Side-chain replacements in a nanobody against a DUF3906 family protein

The starting design was a 122-residue nanobody (VHH) that had no reliably predicted position on its target, a DUF3906 family protein from Alicyclobacillaceae. Structures and binding changes alike came from computation, not from laboratory measurement.

Target sequence: MFLYRLEASGQGFPPLSVIVLAESDEQAFLHAQAQIERDFLGSIAIQEFVLVQKKPVVAGQAYTVEKRLDQEEG

Starting nanobody: QVQLQESGGGSVQPGGSLTLSCAASGYTSSIYIMGWFRQAPGKENEGVAAIGIGSGSTTYADSVKGRFTISRDNAKDTVYLRMNSLKPEDTAIYYCASLSRKYSPTSFRTYWGQGTQVTVSS

Computed backbone of the complex, before any changes:
Amino acid sequence: MFLYRLEASGQGFPPLSVIVLAESDEQAFLHAQAQIERDFLGSIAIQEFVLVQKKPVVAGQAYTVEKRLDQEEG
Amino acid sequence: QVQLQESGGGSVQPGGSLTLSCAASGYTSSIYIMGWFRQAPGKENEGVAAIGIGSGSTTYADSVKGRFTISRDNAKDTVYLRMNSLKPEDTAIYYCASLSRKYSPTSFRTYWGQGTQVTVSS
Repeated sequence: MFLYRLEASGQGFPPLSVIVLAESDEQAFLHAQAQIERDFLGSIAIQEFVLVQKKPVVAGQAYTVEKRLDQEEG
Repeated sequence: QVQLQESGGGSVQPGGSLTLSCAASGYTSSIYIMGWFRQAPGKENEGVAAIGIGSGSTTYADSVKGRFTISRDNAKDTVYLRMNSLKPEDTAIYYCASLSRKYSPTSFRTYWGQGTQVTVSS
């Protein structure tokens, strides 16, 4: 079991970090793709992934993820 | 540039079986992972199964474990999804996708097929 951090980009959603628990890269891809589709209504197109980090799941493991700042609030 | 073509969709009775095929063409040496996704009317997109092209490692959604099998033809750039014990809940458009390497070992581009309809009539 691994803790993954992926970065995803495409159309219909903002650039994202995706944090996923998975047993393999294949499972991580499957879960991350599906989660983005679930979180964003309407037509989206996921075009790119970057595998940024992958760590075994043990107590004390963590990732730092920068908080996204909203630049326009309407 | 990878092109994906699905085939094998159709209508079956509950309890029936179908096998989907996804043929890859173009720059297929870049393909790292191939997978199947599905979207039913009124439901969210769901990842179904994936296979690592070099490793042969497979993974499945819990909803299809024990019923569906993903496999690859080692001599061709084709993956299969064998679907047994089909239920009305499996009715969806099934999409093949590939995760293909770009310029670095950790950067990938996603390619999608057009989709093939699977209908399990009650």

Residues are numbered sequentially along each chain, not by an antibody scheme. Each mutant was made from, and compared with, the parent sequence, meaning the best binder up to that point.

K102R/T106Y/T110R was disfavored by the calculation. It kept a positive charge at 102 and replaced two small CDR3 threonines with an aromatic ring and another long cation. Neither it nor the parent sequence could be placed with confidence, so no contact explained the loss.

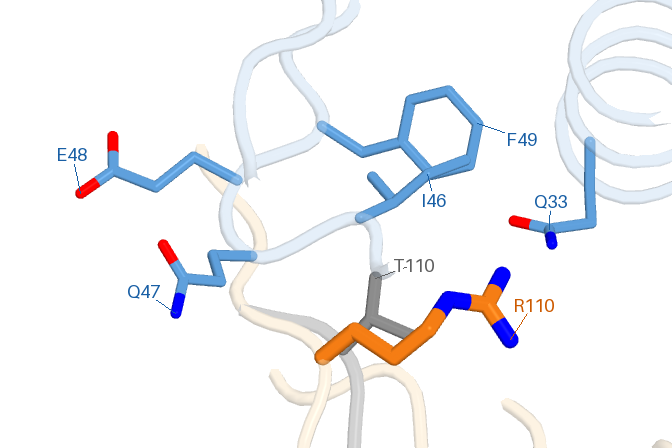
T110R near target Gln33, Ile46, Gln47, Glu48 and Phe49, with the old side chain gray, the new one orange and target residues blue. These views use one predicted model apiece and draw its polar contacts as dashes; only those that persist from model to model count as bonds in the text.

Predicted affinity fell with Y32F. This CDR1 replacement kept the ring and removed only the hydroxyl. That suggested a use for the polar group, although the binding mode was too uncertain to identify a partner.

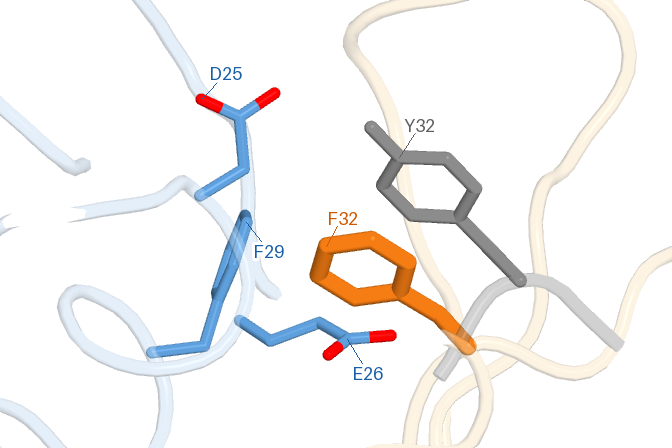
Y32F with target Asp25, Glu26 and Phe29.

The mutant A50Y/S107L/R109Q was computed to be unfavorable. It added bulk in CDR2 and, in CDR3, introduced a hydrophobic side chain and removed a charge. With no dependable complex, the three effects could not be separated.

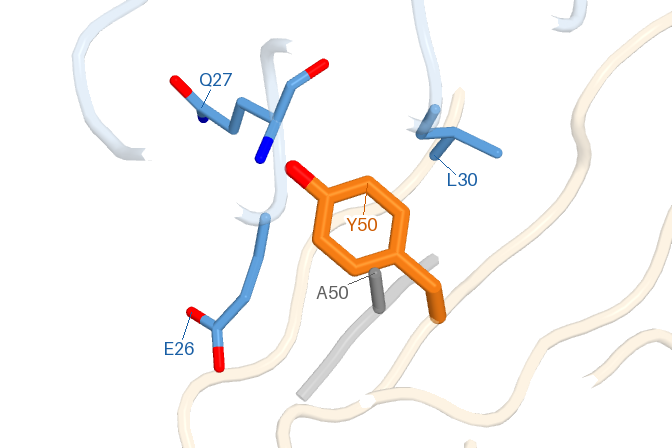
A50Y with target Glu26, Gln27 and Leu30.

R109Y lowered predicted affinity. Trading a flexible CDR3 cation for an aromatic ring left the binder without a settled position, and the cause of the decline was unclear.

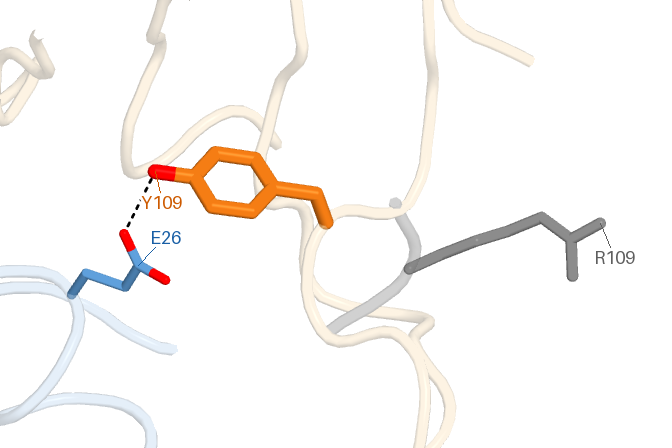
R109Y near target Glu26, with the old binder laid onto the new pose.

For G52P/R109K/T110V, the calculation was indifferent, and the parent sequence was kept. Proline restricted the CDR2 backbone, while in CDR3 lysine preserved a charge and valine put a methyl in place of threonine's hydroxyl. The placement remained uncertain.

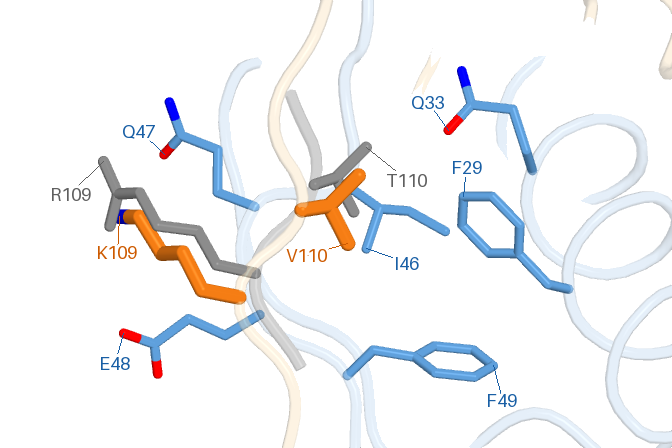
T110V and R109K with target Phe29, Gln33 and Ile46 through Phe49.

The calculation disfavored G52P/L99I/F108Y. Here the same proline came with two modest CDR3 changes, a shifted branch point at 99 and an added ring hydroxyl at 108. There were no trustworthy contacts to show which was costly.

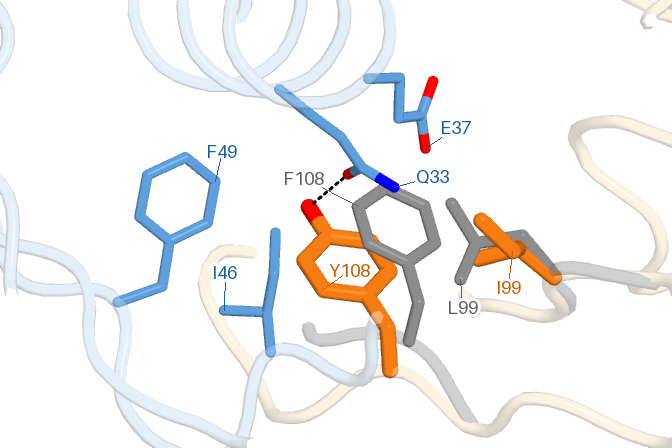
F108Y and L99I near target Gln33, Glu37, Ile46 and Phe49, with the binders overlaid.

Y32K was computed to be unfavorable, and its orientation stayed undefined. Neither a flexible cation nor the earlier bare ring had matched binder Tyr32, which hinted that its ring and hydroxyl were useful together.

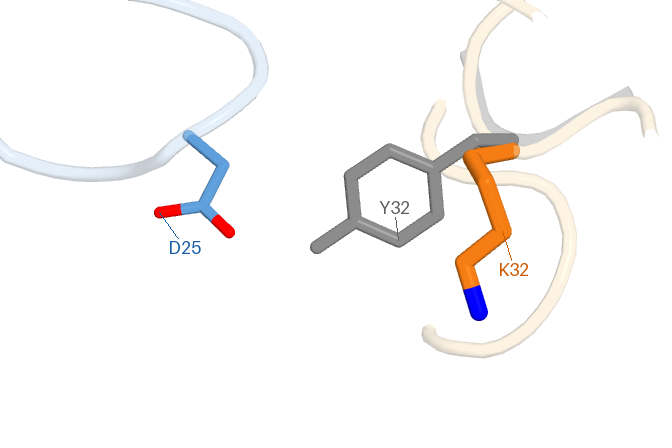
Y32K with target Asp25.

With G52R/S57K/L99I, predicted affinity fell. Two small CDR2 residues became long and positive, alongside the isoleucine in CDR3. Although the target is acidic overall, the extra charge brought no well-defined complex.

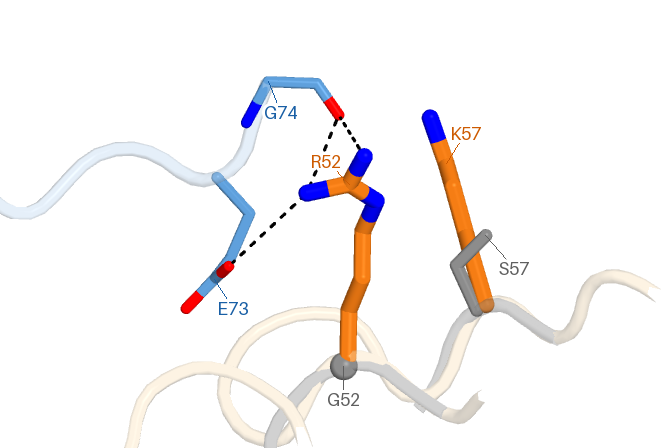
G52R and S57K near target Glu73 and Gly74, with the binders overlaid.

G52I/S107R/R109D was disfavored by the calculation. It put a branched side chain into CDR2, added a cation at 107 and reversed the charge at 109. The modelled geometry was too doubtful to offer a reason.

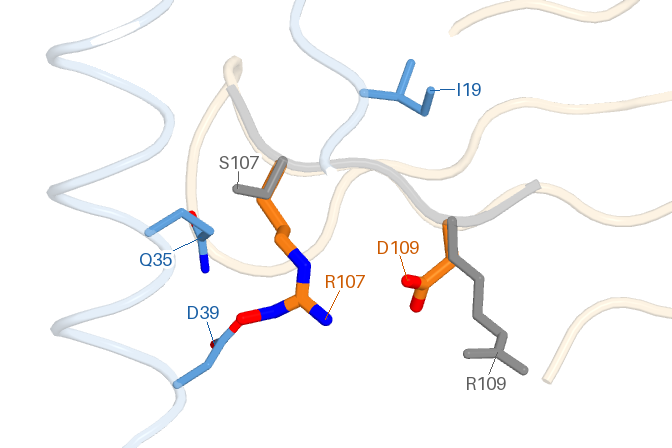
S107R and R109D near target Ile19, Gln35 and Asp39, with the binders overlaid.

The replacements S30N/S100T/T110D were computed to be unfavorable. They kept these CDR1 and CDR3 positions polar and made 110 acidic, without yielding interpretable contacts. The starting design remained the parent sequence.

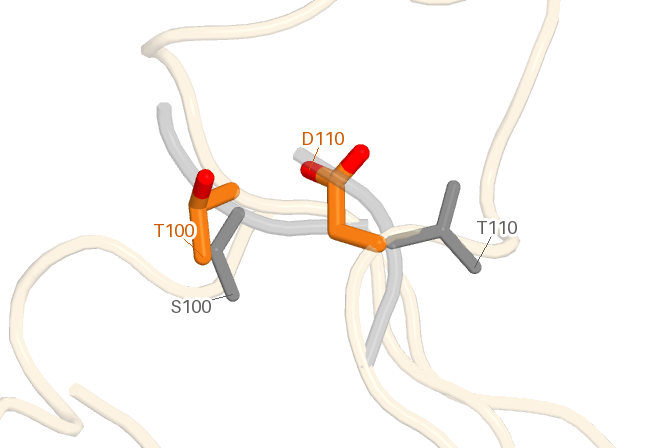
T110D and S100T with the binders overlaid and no target residue close enough to draw.

S57T/R109Q/T110V was strongly favored by the calculation and became the parent sequence. The previously unplaced binder now sat against a helix and a strand of the target. In CDR3, Val110 lay against target Phe29, Ile46 and Gln47 and formed a backbone-to-backbone hydrogen bond with Gln47. Binder Gln109 also hydrogen-bonded to the backbone of target Gln47, while Thr57 in CDR2 rested on target Glu26.

Valine is hydrophobic and prefers extended backbones, so it plausibly suited a position that both paired with a strand and covered nonpolar side chains. Yet T110V and R109Q had each appeared in other combinations without a gain. The improvement therefore belonged to the set, and no single replacement could be credited.

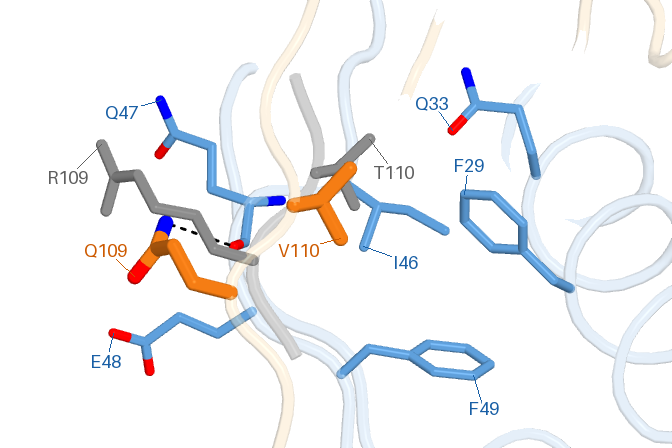
T110V and R109Q with target Phe29, Gln33 and Ile46 through Phe49.

Y32Q/I33V/S107Y made predicted affinity fall sharply and was dropped. In the parent sequence, binder Tyr32 had leaned on target Asp25 and hydrogen-bonded to it, and binder Ile33 had contacted target Asp25, Glu26 and Phe29. Binder Ser107 had only grazed target Phe49 and Val50. The mutant no longer had a credible placement. Smaller CDR1 side chains may have loosened the hold on the helix, or the new tyrosine may have crowded the strand.

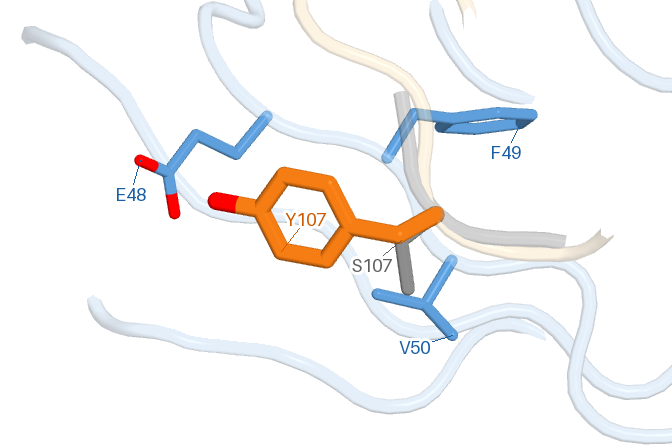
S107Y with target Glu48, Phe49 and Val50.

Predicted affinity rose with I33L, which was carried forward. Where the CDR1 isoleucine had touched target Asp25, Glu26 and Phe29, leucine touched only Glu26. Elsewhere, binder Ala97 gained contact with target Phe29, and binder Ser55 lost a hydrogen bond to target Glu26. Moving the branch point away from the backbone may have let the helix settle differently against the binder, though the contacts alone did not explain the gain.

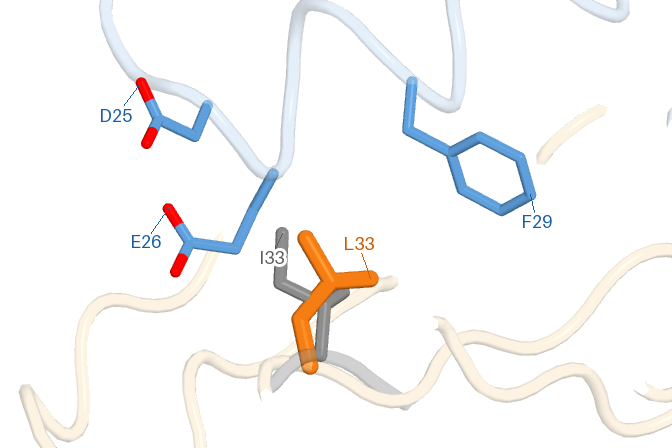
I33L with target Asp25, Glu26 and Phe29.

S55T was computed to be about neutral, so the serine stayed. Both side chains merely brushed target Glu26, consistent with a peripheral CDR2 position where an extra methyl had little to bury.

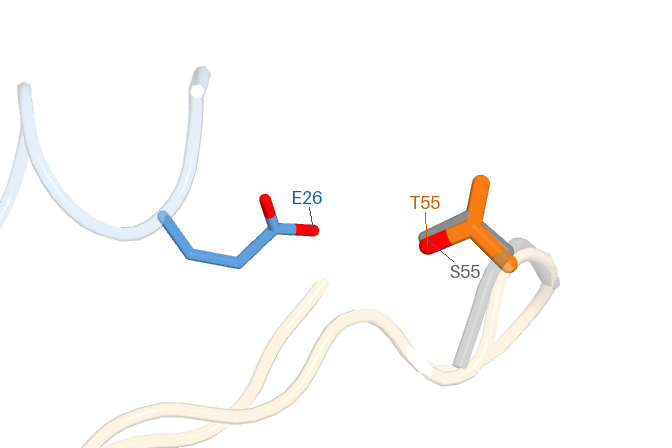
S55T with target Glu26.

The calculation favored G54D/T57R/Y103G, and this mutant became the parent sequence. Binder Thr57 had contacted only target Glu26, whereas Arg57 reached target Ser24 as well. A long cation could suit this acidic end of the helix, but no salt bridge was seen. Binder positions 54 in CDR2 and 103 in CDR3 made no persistent target contact before or after. They may still have altered loop shape, so the gain could not be assigned to arginine alone.

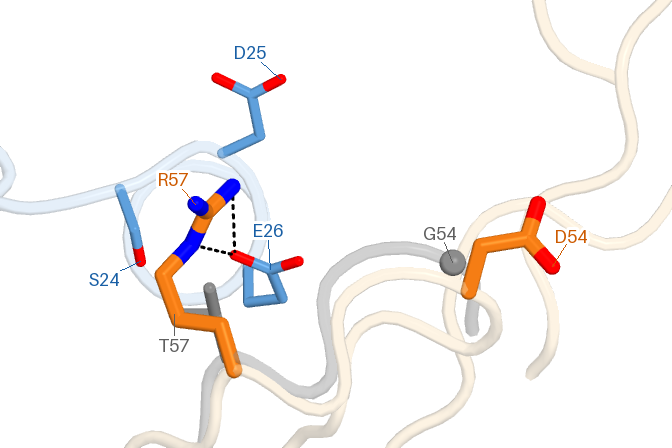
T57R and G54D with target Ser24, Asp25 and Glu26.

T59K/L99H/T106V was computed to be highly unfavorable and was not kept. In the parent sequence, binder Thr59 had sat against target Glu26 and Gln27, and binder Leu99 against target Phe29 and Phe49. Binder Thr106 had touched target Leu51 and paired with its backbone. The mutant could not be positioned reliably. A polar histidine may have fitted poorly against the two phenylalanines, but the longer side chain at 59 or the lost hydroxyl at 106 could also have been responsible.

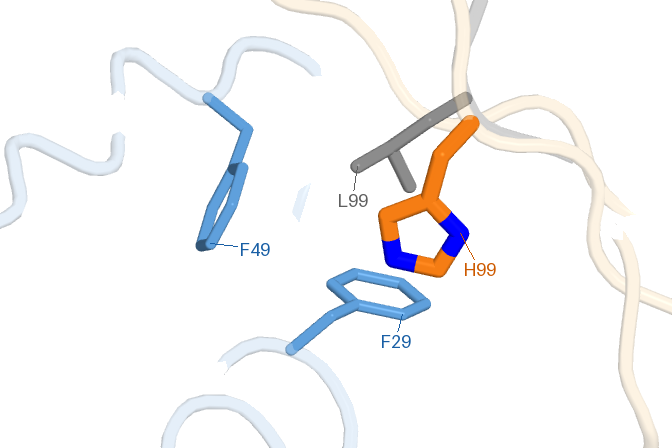
L99H near target Phe29 and Phe49, with the mutant laid onto the earlier pose.

The best design overall carried I33L/G54D/S57R/Y103G/R109Q/T110V relative to the start. The calculation favored it by a wide margin over the starting design, although confidence in its predicted interface was only moderate.

Final nanobody: QVQLQESGGGSVQPGGSLTLSCAASGYTSSIYLMGWFRQAPGKENEGVAAIGIDSGRTTYADSVKGRFTISRDNAKDTVYLRMNSLKPEDTAIYYCASLSRKGSPTSFQVYWGQGTQVTVSS

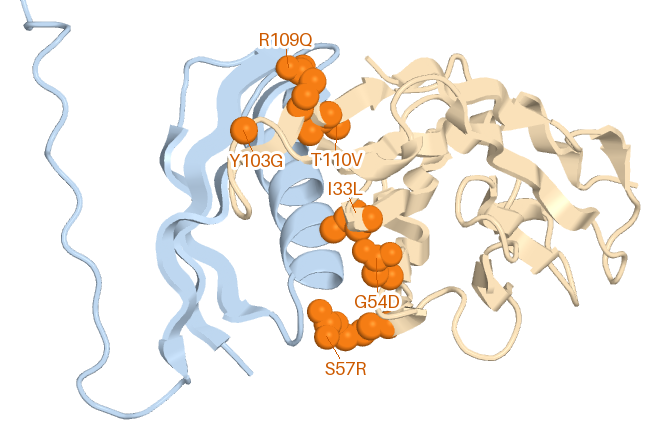
The final complex, with the target pale blue, the binder pale orange and side chains that differ from the start as orange spheres.

For this target, the predictions favored a CDR3 running along the strand, with the backbones of binder Thr106, Phe108 and Val110 hydrogen-bonded to those of target Leu51, Phe49 and Gln47, respectively. Nonpolar side chains at binder 97, 99, 108 and 110 covered the patch formed by target Phe29, Ile46, Phe49 and Leu51. Beside them, the neutral binder Gln109 bonded to the target backbone, and binder Lys102 formed a salt bridge with target Glu48.

At the acidic start of the helix, the predictions favored tyrosine at binder 32, leucine over isoleucine at 33 and, as part of a combination, arginine at 57. Binder Gly52 offered a backbone hydrogen bond to target Glu26, and the small binder residues Ala50 and Thr59 fitted against the helix. The framework also contributed, though it was never varied. Binder Phe37 met target Phe29, Leu30 and Gln33, binder Trp112 met target Gln33, Ala45 and the Ile46 backbone, and binder Glu44 and Asn45 met target Arg38 and Glu37, respectively.

Among single replacements, the predictions argued against phenylalanine or lysine at binder 32 and tyrosine at 109. With less certainty, because these came only in combinations, they argued against charge at 110, histidine at 99, and bulky side chains at 50, 52 and 107.